# A nanobody interface with a Bacteroidales acyl-CoA thioesterase

Target, an acyl-CoA thioesterase from Bacteroidales: MEEIVFHHTLPIQLRFNDVDKFGHVNNTVYFSFYDLGKTEYFASVCPGVDWEKIGIVVVHIEADFVKQIFASDHIAVQTAVSKIGTKSFHLIQRVIDTETNEVKCICKSVMG

Starting binder, a 118-residue nanobody: QVKLEESGGGLVQAGGSLRLSCAASGSTSNIFSMGWFRQAPGKEREFVADISMRGGNTYYADSVKGRFTIYRDNYKNTVYLQMNSLKPEDTAVYYCNAEDVYRGIIYWGQGTQVTVSS

This is the structural model for those sequences.
Amino acid sequence: MEEIVFHHTLPIQLRFNDVDKFGHVNNTVYFSFYDLGKTEYFASVCPGVDWEKIGIVVVHIEADFVKQIFASDHIAVQTAVSKIGTKSFHLIQRVIDTETNEVKCICKSVMG
Amino acid sequence: QVKLEESGGGLVQAGGSLRLSCAASGSTSNIFSMGWFRQAPGKEREFVADISMRGGNTYYADSVKGRFTIYRDNYKNTVYLQMNSLKPEDTAVYYCNAEDVYRGIIYWGQGTQVTVSS
């Protein structure tokens, strides 16, 4: 077996508008965490590249909501490349609790 | 722990077909996707095909699109790679993998040899 090395970890600062009136993060906000993780990952591995001009987009995304995220949680999004094709690549991401290492959600994206 | 066992490799003439199988056993509930990579002598391991265990979505390397089909058994932890219109360039050891994103682990099989003669 091989351990996935998440070379990129981005701490997420939760905001008042990220949390619904029931005290937990809305499911749609999770996708903003994934997008922030992707953007920062691309900036770190390809500094100076104008990604707007390259035109790489998400063509498919799948996610599992494992545990709820509460406003008091300290979270980060981890990103790794899992597969590289000729015209596409796959990203895998997790949102973790930085204090417990509990996985809150997982995501797989196909970029093209 | 997850254990992957490949089968179905062999020698085939160009234009022929083979079907590879990969059976997963053990703690398989967290497997997010399964797929195939291949490695020819003197080359790096390259992606061939992938299938999502959630929605059954499939992805292929450009070099095999239209010739190879990945699919899974709905009630078994087994993934298949149907390889049609085989070319000598498809000669490689084919590896099954399984991704457990929750645990952050990739499992690999030991590989099965596919040899395509001219």

The site lay across the target's β-strands and neighbouring loops. The binder's CDR1 and CDR2 loops faced a polar surface made of target His60, Glu62, Asp64, Lys83, His90 and Lys108. CDR3 covered target Ile92, Arg94 and Ile106 and paired, backbone to backbone, with target Glu2 and Ile4 near the N-terminus.

Every structure and binding outcome described here came from computation rather than experiment. Residues are numbered sequentially along each chain, without an antibody numbering scheme. Each design was compared with its parent sequence, the best found up to that point.

## The polar surface and its edges

The first design combined Phe32→Asn with Tyr107→Met and was predicted to bind about as well as the parent sequence. Binder Phe32 had rested against target Glu62, Asp64, Ile106 and Lys108, whereas Asn32 only grazed that surface. Binder Met107 lost the tyrosine's contact with target Met1. Neither ring seemed essential, though the parent was retained.

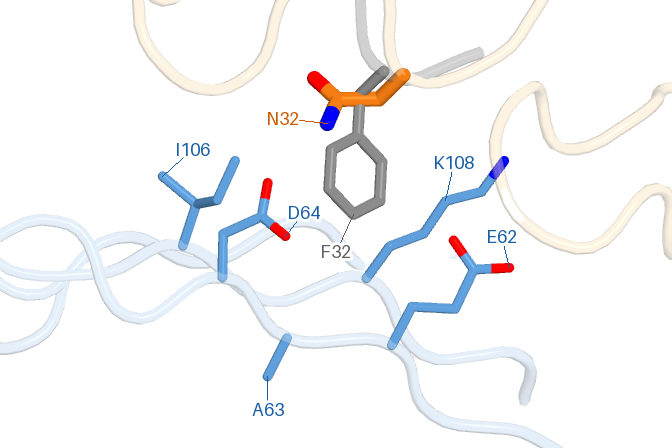
Phe32→Asn near target Glu62, Asp64, Ile106 and Lys108, with the old side chain gray, the new one orange and target residues blue. Dashes in these pictures mark polar contacts in a single prediction; a bond that most other predictions lack is treated as absent in the text.

Ser33→Arg with Glu99→Val was a heavy loss for predicted binding. In the parent, binder Ser33 hydrogen-bonded to target Lys108, and binder Glu99 formed a salt bridge with target Lys83. The variant could not be placed reliably. Adding a positive charge while removing a negative one probably suited these lysines poorly.

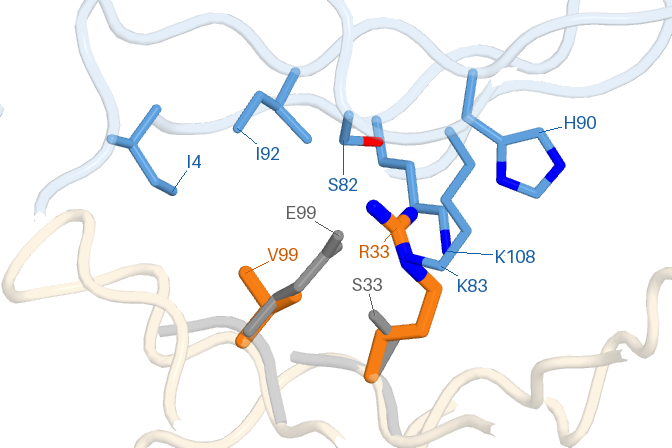
Ser33→Arg and Glu99→Val laid onto the parent's pose, near target Lys83, His90 and Lys108.

Gly55→Lys and Tyr59→Arg, built into the same parent, gave a far weaker predicted binder. Binder Gly55 had scarcely reached target Glu62, while binder Tyr59 had hydrogen-bonded to target His60 and lain against His60, His90 and Val110. No dependable complex emerged, so repulsion from the target's lysines was only a possible explanation.

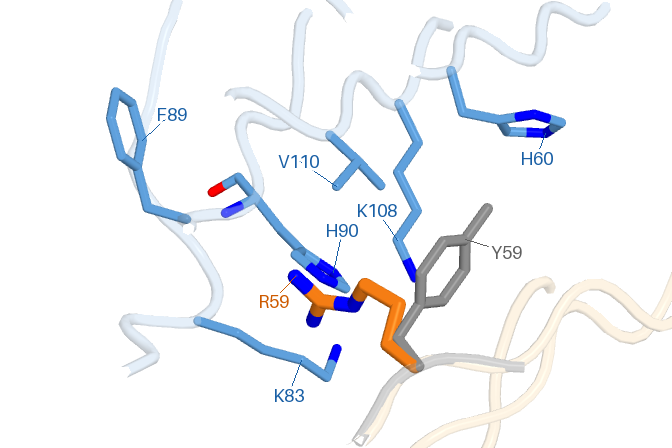
Tyr59→Arg laid onto the parent's pose, near target His60, His90, Lys108 and Val110.

## The CDR3 backbone pairing and the CDR2 rim

Taken together, Asn57→Tyr and Ile106→Asp appeared neutral for modelled binding and were set aside. Binder Tyr57 lay against target His60, replacing the asparagine's hydrogen bonds to His60 and Glu62. Binder Asp106 kept both the backbone bond to target Glu2 and the packing against Ile4, suggesting that this position did not strictly need a hydrophobic side chain.

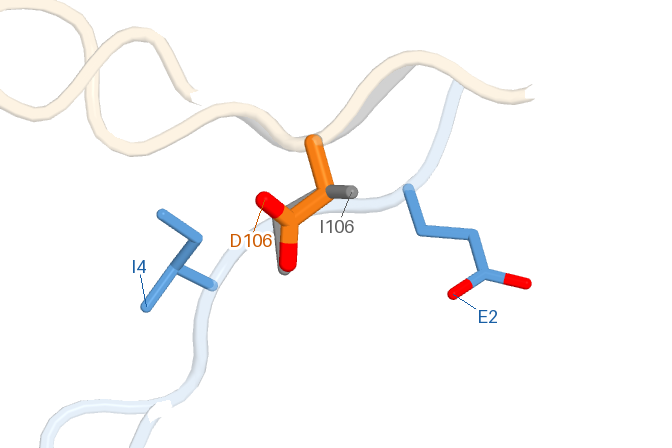
Binder Ile106→Asp beside target Glu2 and Ile4.

The model suggested that Val101→Ile with Gly104→Ala enhanced recognition of the target. Binder Ile101 met target Ile92, Arg94 and Ile106, as valine had. Binder Ala104 preserved the backbone bond to target Ile4 and added contact with Phe6, while binder Gly55 gained a backbone hydrogen bond to target Glu62. An extra carbon at each position may have filled the largely hydrophobic patch better, although the contributions could not be separated. This design became the parent sequence.

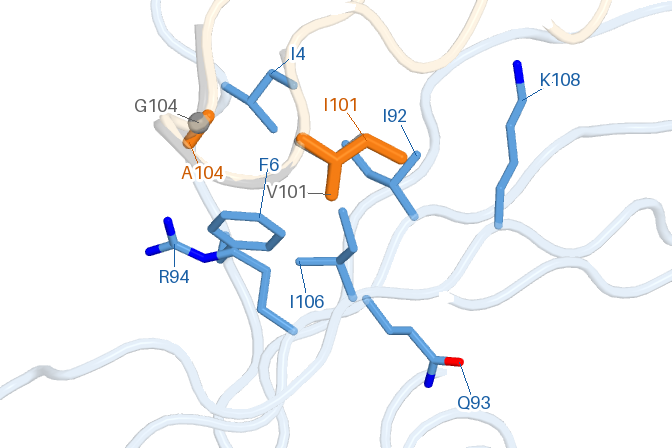
Val101→Ile and Gly104→Ala among target Ile4, Phe6, Ile92, Arg94 and Ile106.

With Arg54→Val and Ala104→Ile, the nanobody was predicted to be a far worse binder than its new parent. Binder Arg54 had formed a salt bridge with target Asp64, which valine could not supply, and binder Ala104 had sat against target Ile4 and Phe6. The variant had no trustworthy pose. The lost charge, crowding at position 104, or both could have been responsible.

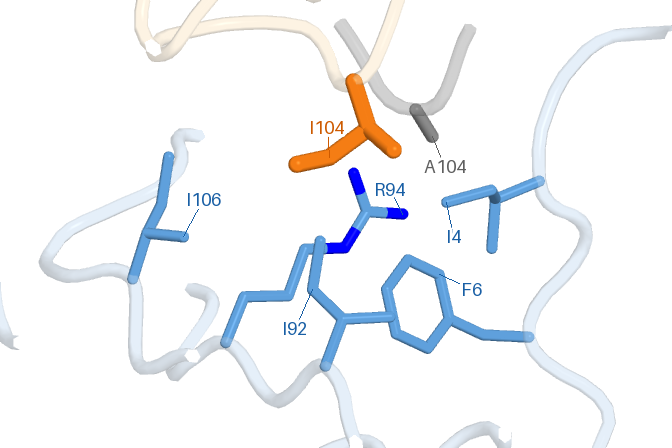
Ala104→Ile near target Ile4, Phe6, Ile92 and Arg94.

Asn57→Arg with Arg103→Leu counted as neutral for predicted binding, and the parent stood. Binder Arg57 hydrogen-bonded to and leaned on target His60, but binder positions 55 and 57 lost their bonds to target Glu62. Binder residue 103 only brushed target Arg94 as either arginine or leucine, so it probably contributed little.

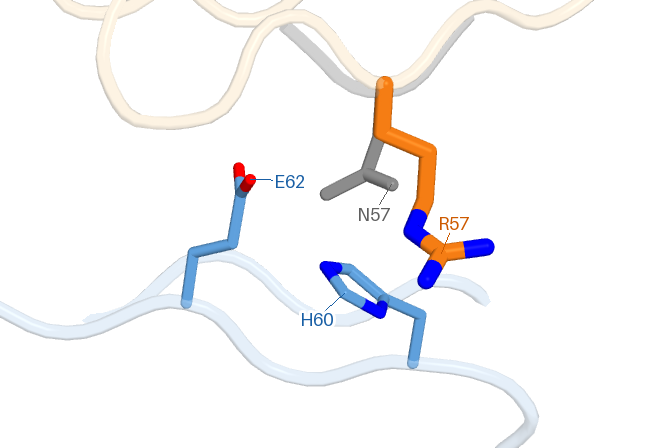
Asn57→Arg beside target His60 and Glu62.

The Gly55→Glu and Ile106→Val design was computed to bind neither more strongly nor more weakly, and was not kept. Binder Glu55 lay against target Glu62 in place of the glycine's backbone bond, and binder Asn57 lost its bond to that residue. Binder Val106 preserved the contacts with target Glu2 and Ile4, while binder Trp108 gained packing against Glu2. Small gains and losses may have cancelled.

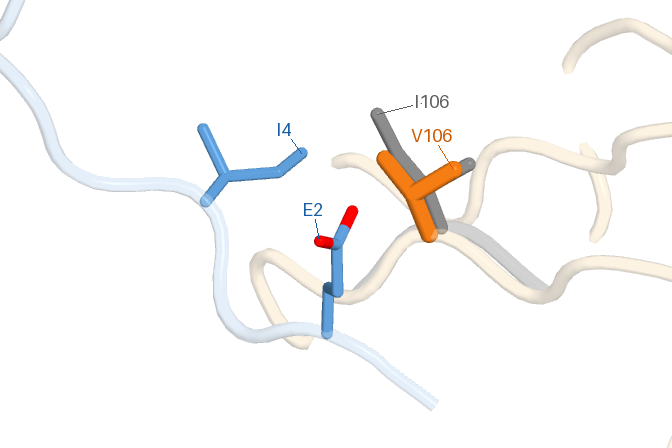
Binder Ile106→Val beside target Glu2 and Ile4.

As a pair, Asn57→Ser and Ala104→Val appeared to disfavour predicted binding severely. The parent's Asn57 had bonded to target His60 and Glu62, and its Ala104 had fitted against target Ile4 and Phe6, but the variant's placement was uncertain. Because position 57 had already tolerated quite different residues, the likelier cause was a β-branched side chain crowding the backbone pairing at position 104.

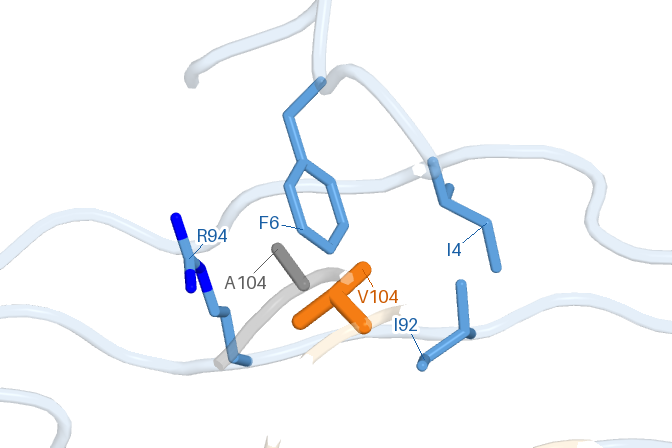
Ala104→Val near target Ile4, Phe6, Ile92 and Arg94.

## The charged strands and the hydrophobic patch

Modelling suggested that Phe32→Tyr with Ser52→Glu hindered recognition. Binder Tyr32 gained a hydrogen bond to target Asp64 but gave up the ring's packing against Glu62 and Lys108. Binder Ser52 had bonded to target Glu62; the glutamate bonded to target His60 instead and placed its negative charge near Glu62. Binder Gly55 and Asn57 also lost their bonds to Glu62. Repulsion plausibly outweighed the gains, which included a salt bridge from binder Arg54 to that same glutamate.

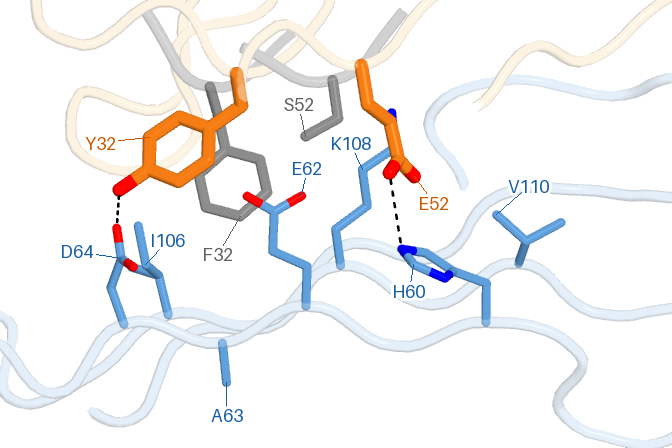
Phe32→Tyr and Ser52→Glu near target His60, Glu62, Asp64 and Ile106.

The design carrying Ser33→Asp and Tyr102→Gln was a better predicted binder than the parent sequence. Where binder Ser33 had hydrogen-bonded to target Lys108, the aspartate formed salt bridges with both Lys83 and Lys108. Binder Gln102 retained the backbone bond to target Arg94 and contact with Val66 and Val103, and also reached target Ile106. Some contacts disappeared, including a bridge from binder Glu99 to target Lys108. Better charge matching was a plausible explanation, though neither substitution was tested alone. Both were carried forward.

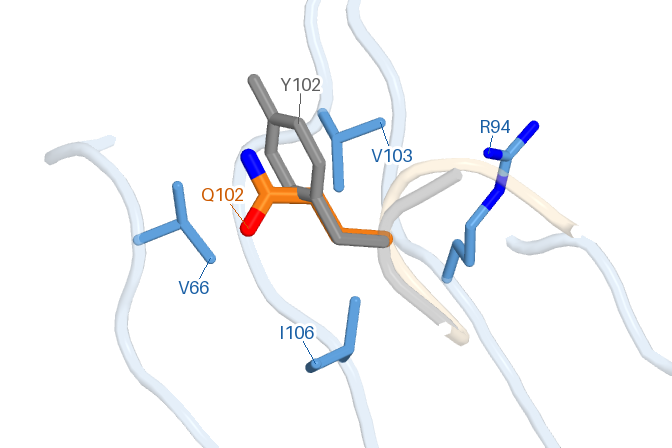
Tyr102→Gln among target Val66, Arg94, Val103 and Ile106.

Asp50→Asn with Ile101→Gly was a setback for computed binding. Binder Asp50 had bridged target Lys83 and Lys108, whereas the neutral amide hydrogen-bonded to Lys83 and touched His90. Binder Gly101 lost nearly all of the isoleucine's contact with target Ile92, Arg94 and Ile106. Binder Glu99 regained its bridge to target Lys108, but this apparently could not offset the loss of both charge and hydrophobic bulk.

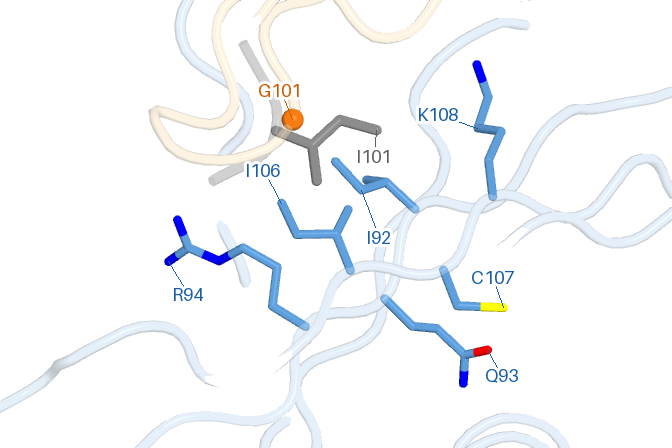
Ile101→Gly near target Ile92, Arg94 and Ile106.

## The histidines and the target's N-terminal segment

Introducing Arg54→Lys and Tyr59→Asn into the parent produced a stronger predicted binder. Binder Lys54 kept the salt bridge to target Asp64 without the arginine's packing. Binder Asn59 touched only target His90, whereas tyrosine had also covered His60 and Val110. Binder Glu99 gained packing against target Lys83, and binder Asn57 lost its hydrogen bond to target His60. These contacts did not readily explain the improvement. The design became the parent sequence.

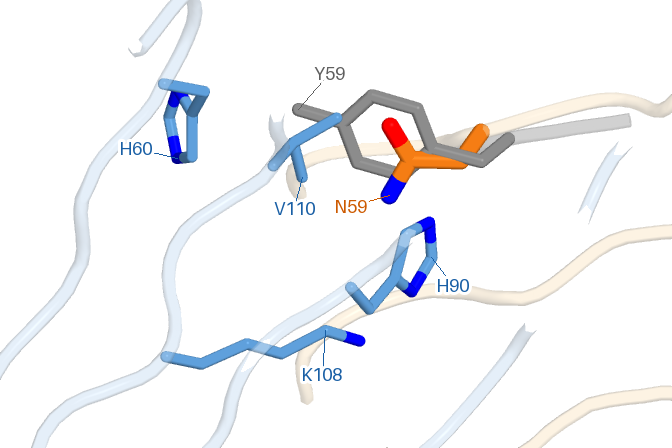
Tyr59→Asn near target His60, His90, Lys108 and Val110.

In combination, Asn57→Ala and Ile106→Gly appeared to disfavour modelled binding. Binder Ala57 touched target His60, as asparagine had. Binder Gly106 kept the backbone bond to target Glu2 but had no side chain to lay against Ile4. That loss, perhaps with added backbone flexibility, could have loosened the pairing.

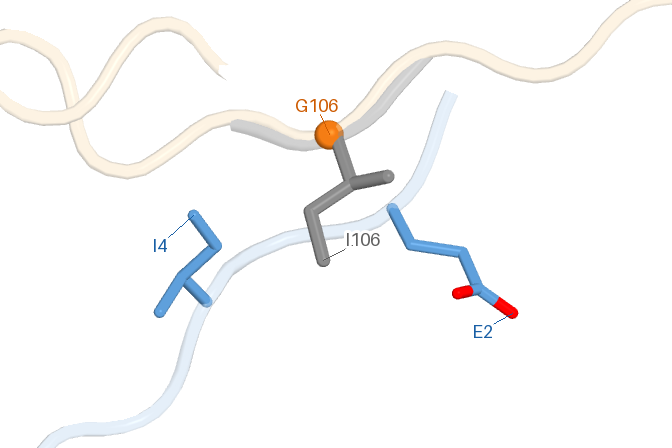
Binder Ile106→Gly beside target Glu2 and Ile4.

The model indicated that Lys54→Arg with Ala104→Val greatly hindered recognition. The parent's Lys54 had bridged target Asp64, and its Ala104 had paired with the backbone of target Ile4; the variant found no convincing placement. Since arginine had served at position 54 in earlier parents, suspicion again fell on the valine.

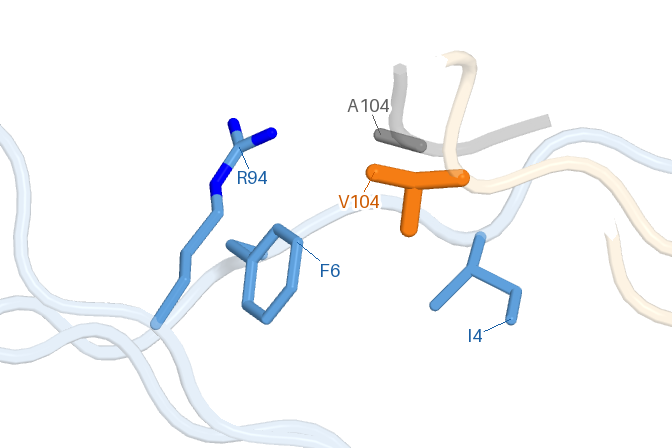
Ala104→Val beside target Ile4, Phe6 and Arg94.

The Asn57→Ala and Gln102→Tyr design was predicted to bind worse than the parent sequence. Binder Ala57 still met target His60. Binder Tyr102 kept the contacts with target Val66, Arg94 and Val103 but lost the glutamine's reach to target Ile106. That loss may have mattered, although both designs containing Ala57 fared worse, so the alanine could also have been at fault.

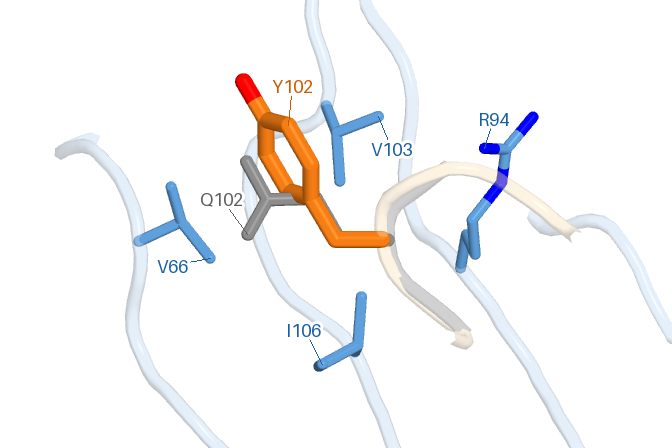
Gln102→Tyr among target Val66, Arg94, Val103 and Ile106.

Gly55→Asp with Ile106→Thr amounted to a loss for predicted binding. Binder Asp55 hydrogen-bonded to target His60 but replaced the glycine's backbone bond to Glu62 with a close approach of like charges. The longer glutamate, tolerated here earlier, may have held its charge farther away. Binder Thr106 kept the backbone bond to target Glu2 but no longer rested against Ile4. Either change could have accounted for the decline.

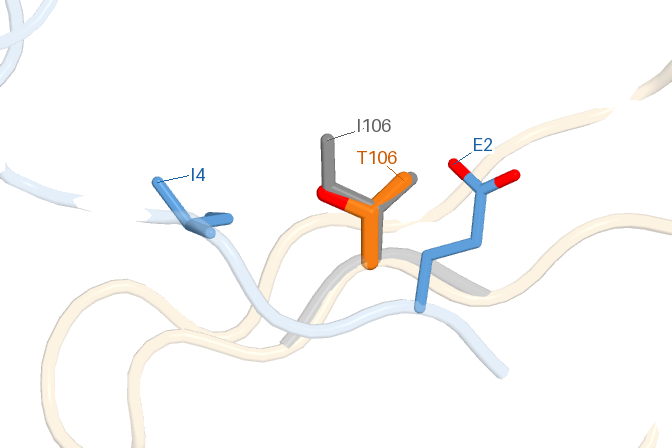
Binder Ile106→Thr beside target Glu2 and Ile4.

## The whole interface

The best design overall was the one that introduced Arg54→Lys and Tyr59→Asn, having inherited Ser33→Asp, Val101→Ile, Tyr102→Gln and Gly104→Ala. It was predicted to bind far better than the starting nanobody, and its interface was modelled with confidence.

Final binder: QVKLEESGGGLVQAGGSLRLSCAASGSTSNIFDMGWFRQAPGKEREFVADISMKGGNTNYADSVKGRFTIYRDNYKNTVYLQMNSLKPEDTAVYYCNAEDIQRAIIYWGQGTQVTVSS

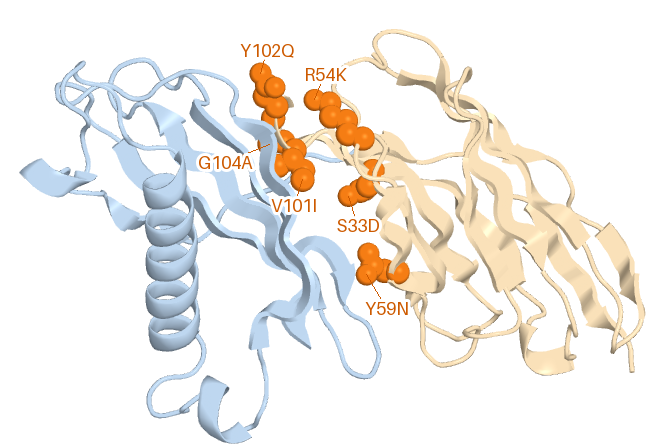
The final complex, with the target pale blue, the binder pale orange and side chains that differ from the start shown as orange spheres.

Because substitutions came in pairs, preferences at single positions remained inferences. The predictions favoured acidic residues at binder positions 33, 50 and 99, facing the patch formed by target Lys83 and Lys108. Beside target Glu62 they favoured the binder's small, uncharged Ser52 and Gly55, and opposite target Asp64 a positive side chain at binder position 54. Asparagine sufficed at binder position 59.

In CDR3, the predictions favoured a hydrophobic isoleucine at 101 and glutamine at 102, both reaching target Ile106. The backbone pairing with the target's N-terminus fared best with alanine at binder position 104 and a side chain at 106 that stayed against target Ile4. The changes to avoid, by the same predictions, were removing acids or adding positive charge near the target's lysines, pressing a carboxylate close to target Glu62, trimming binder position 57 to alanine or positions 101 and 106 to glycine, and, most consistently, placing a β-branched residue at binder position 104.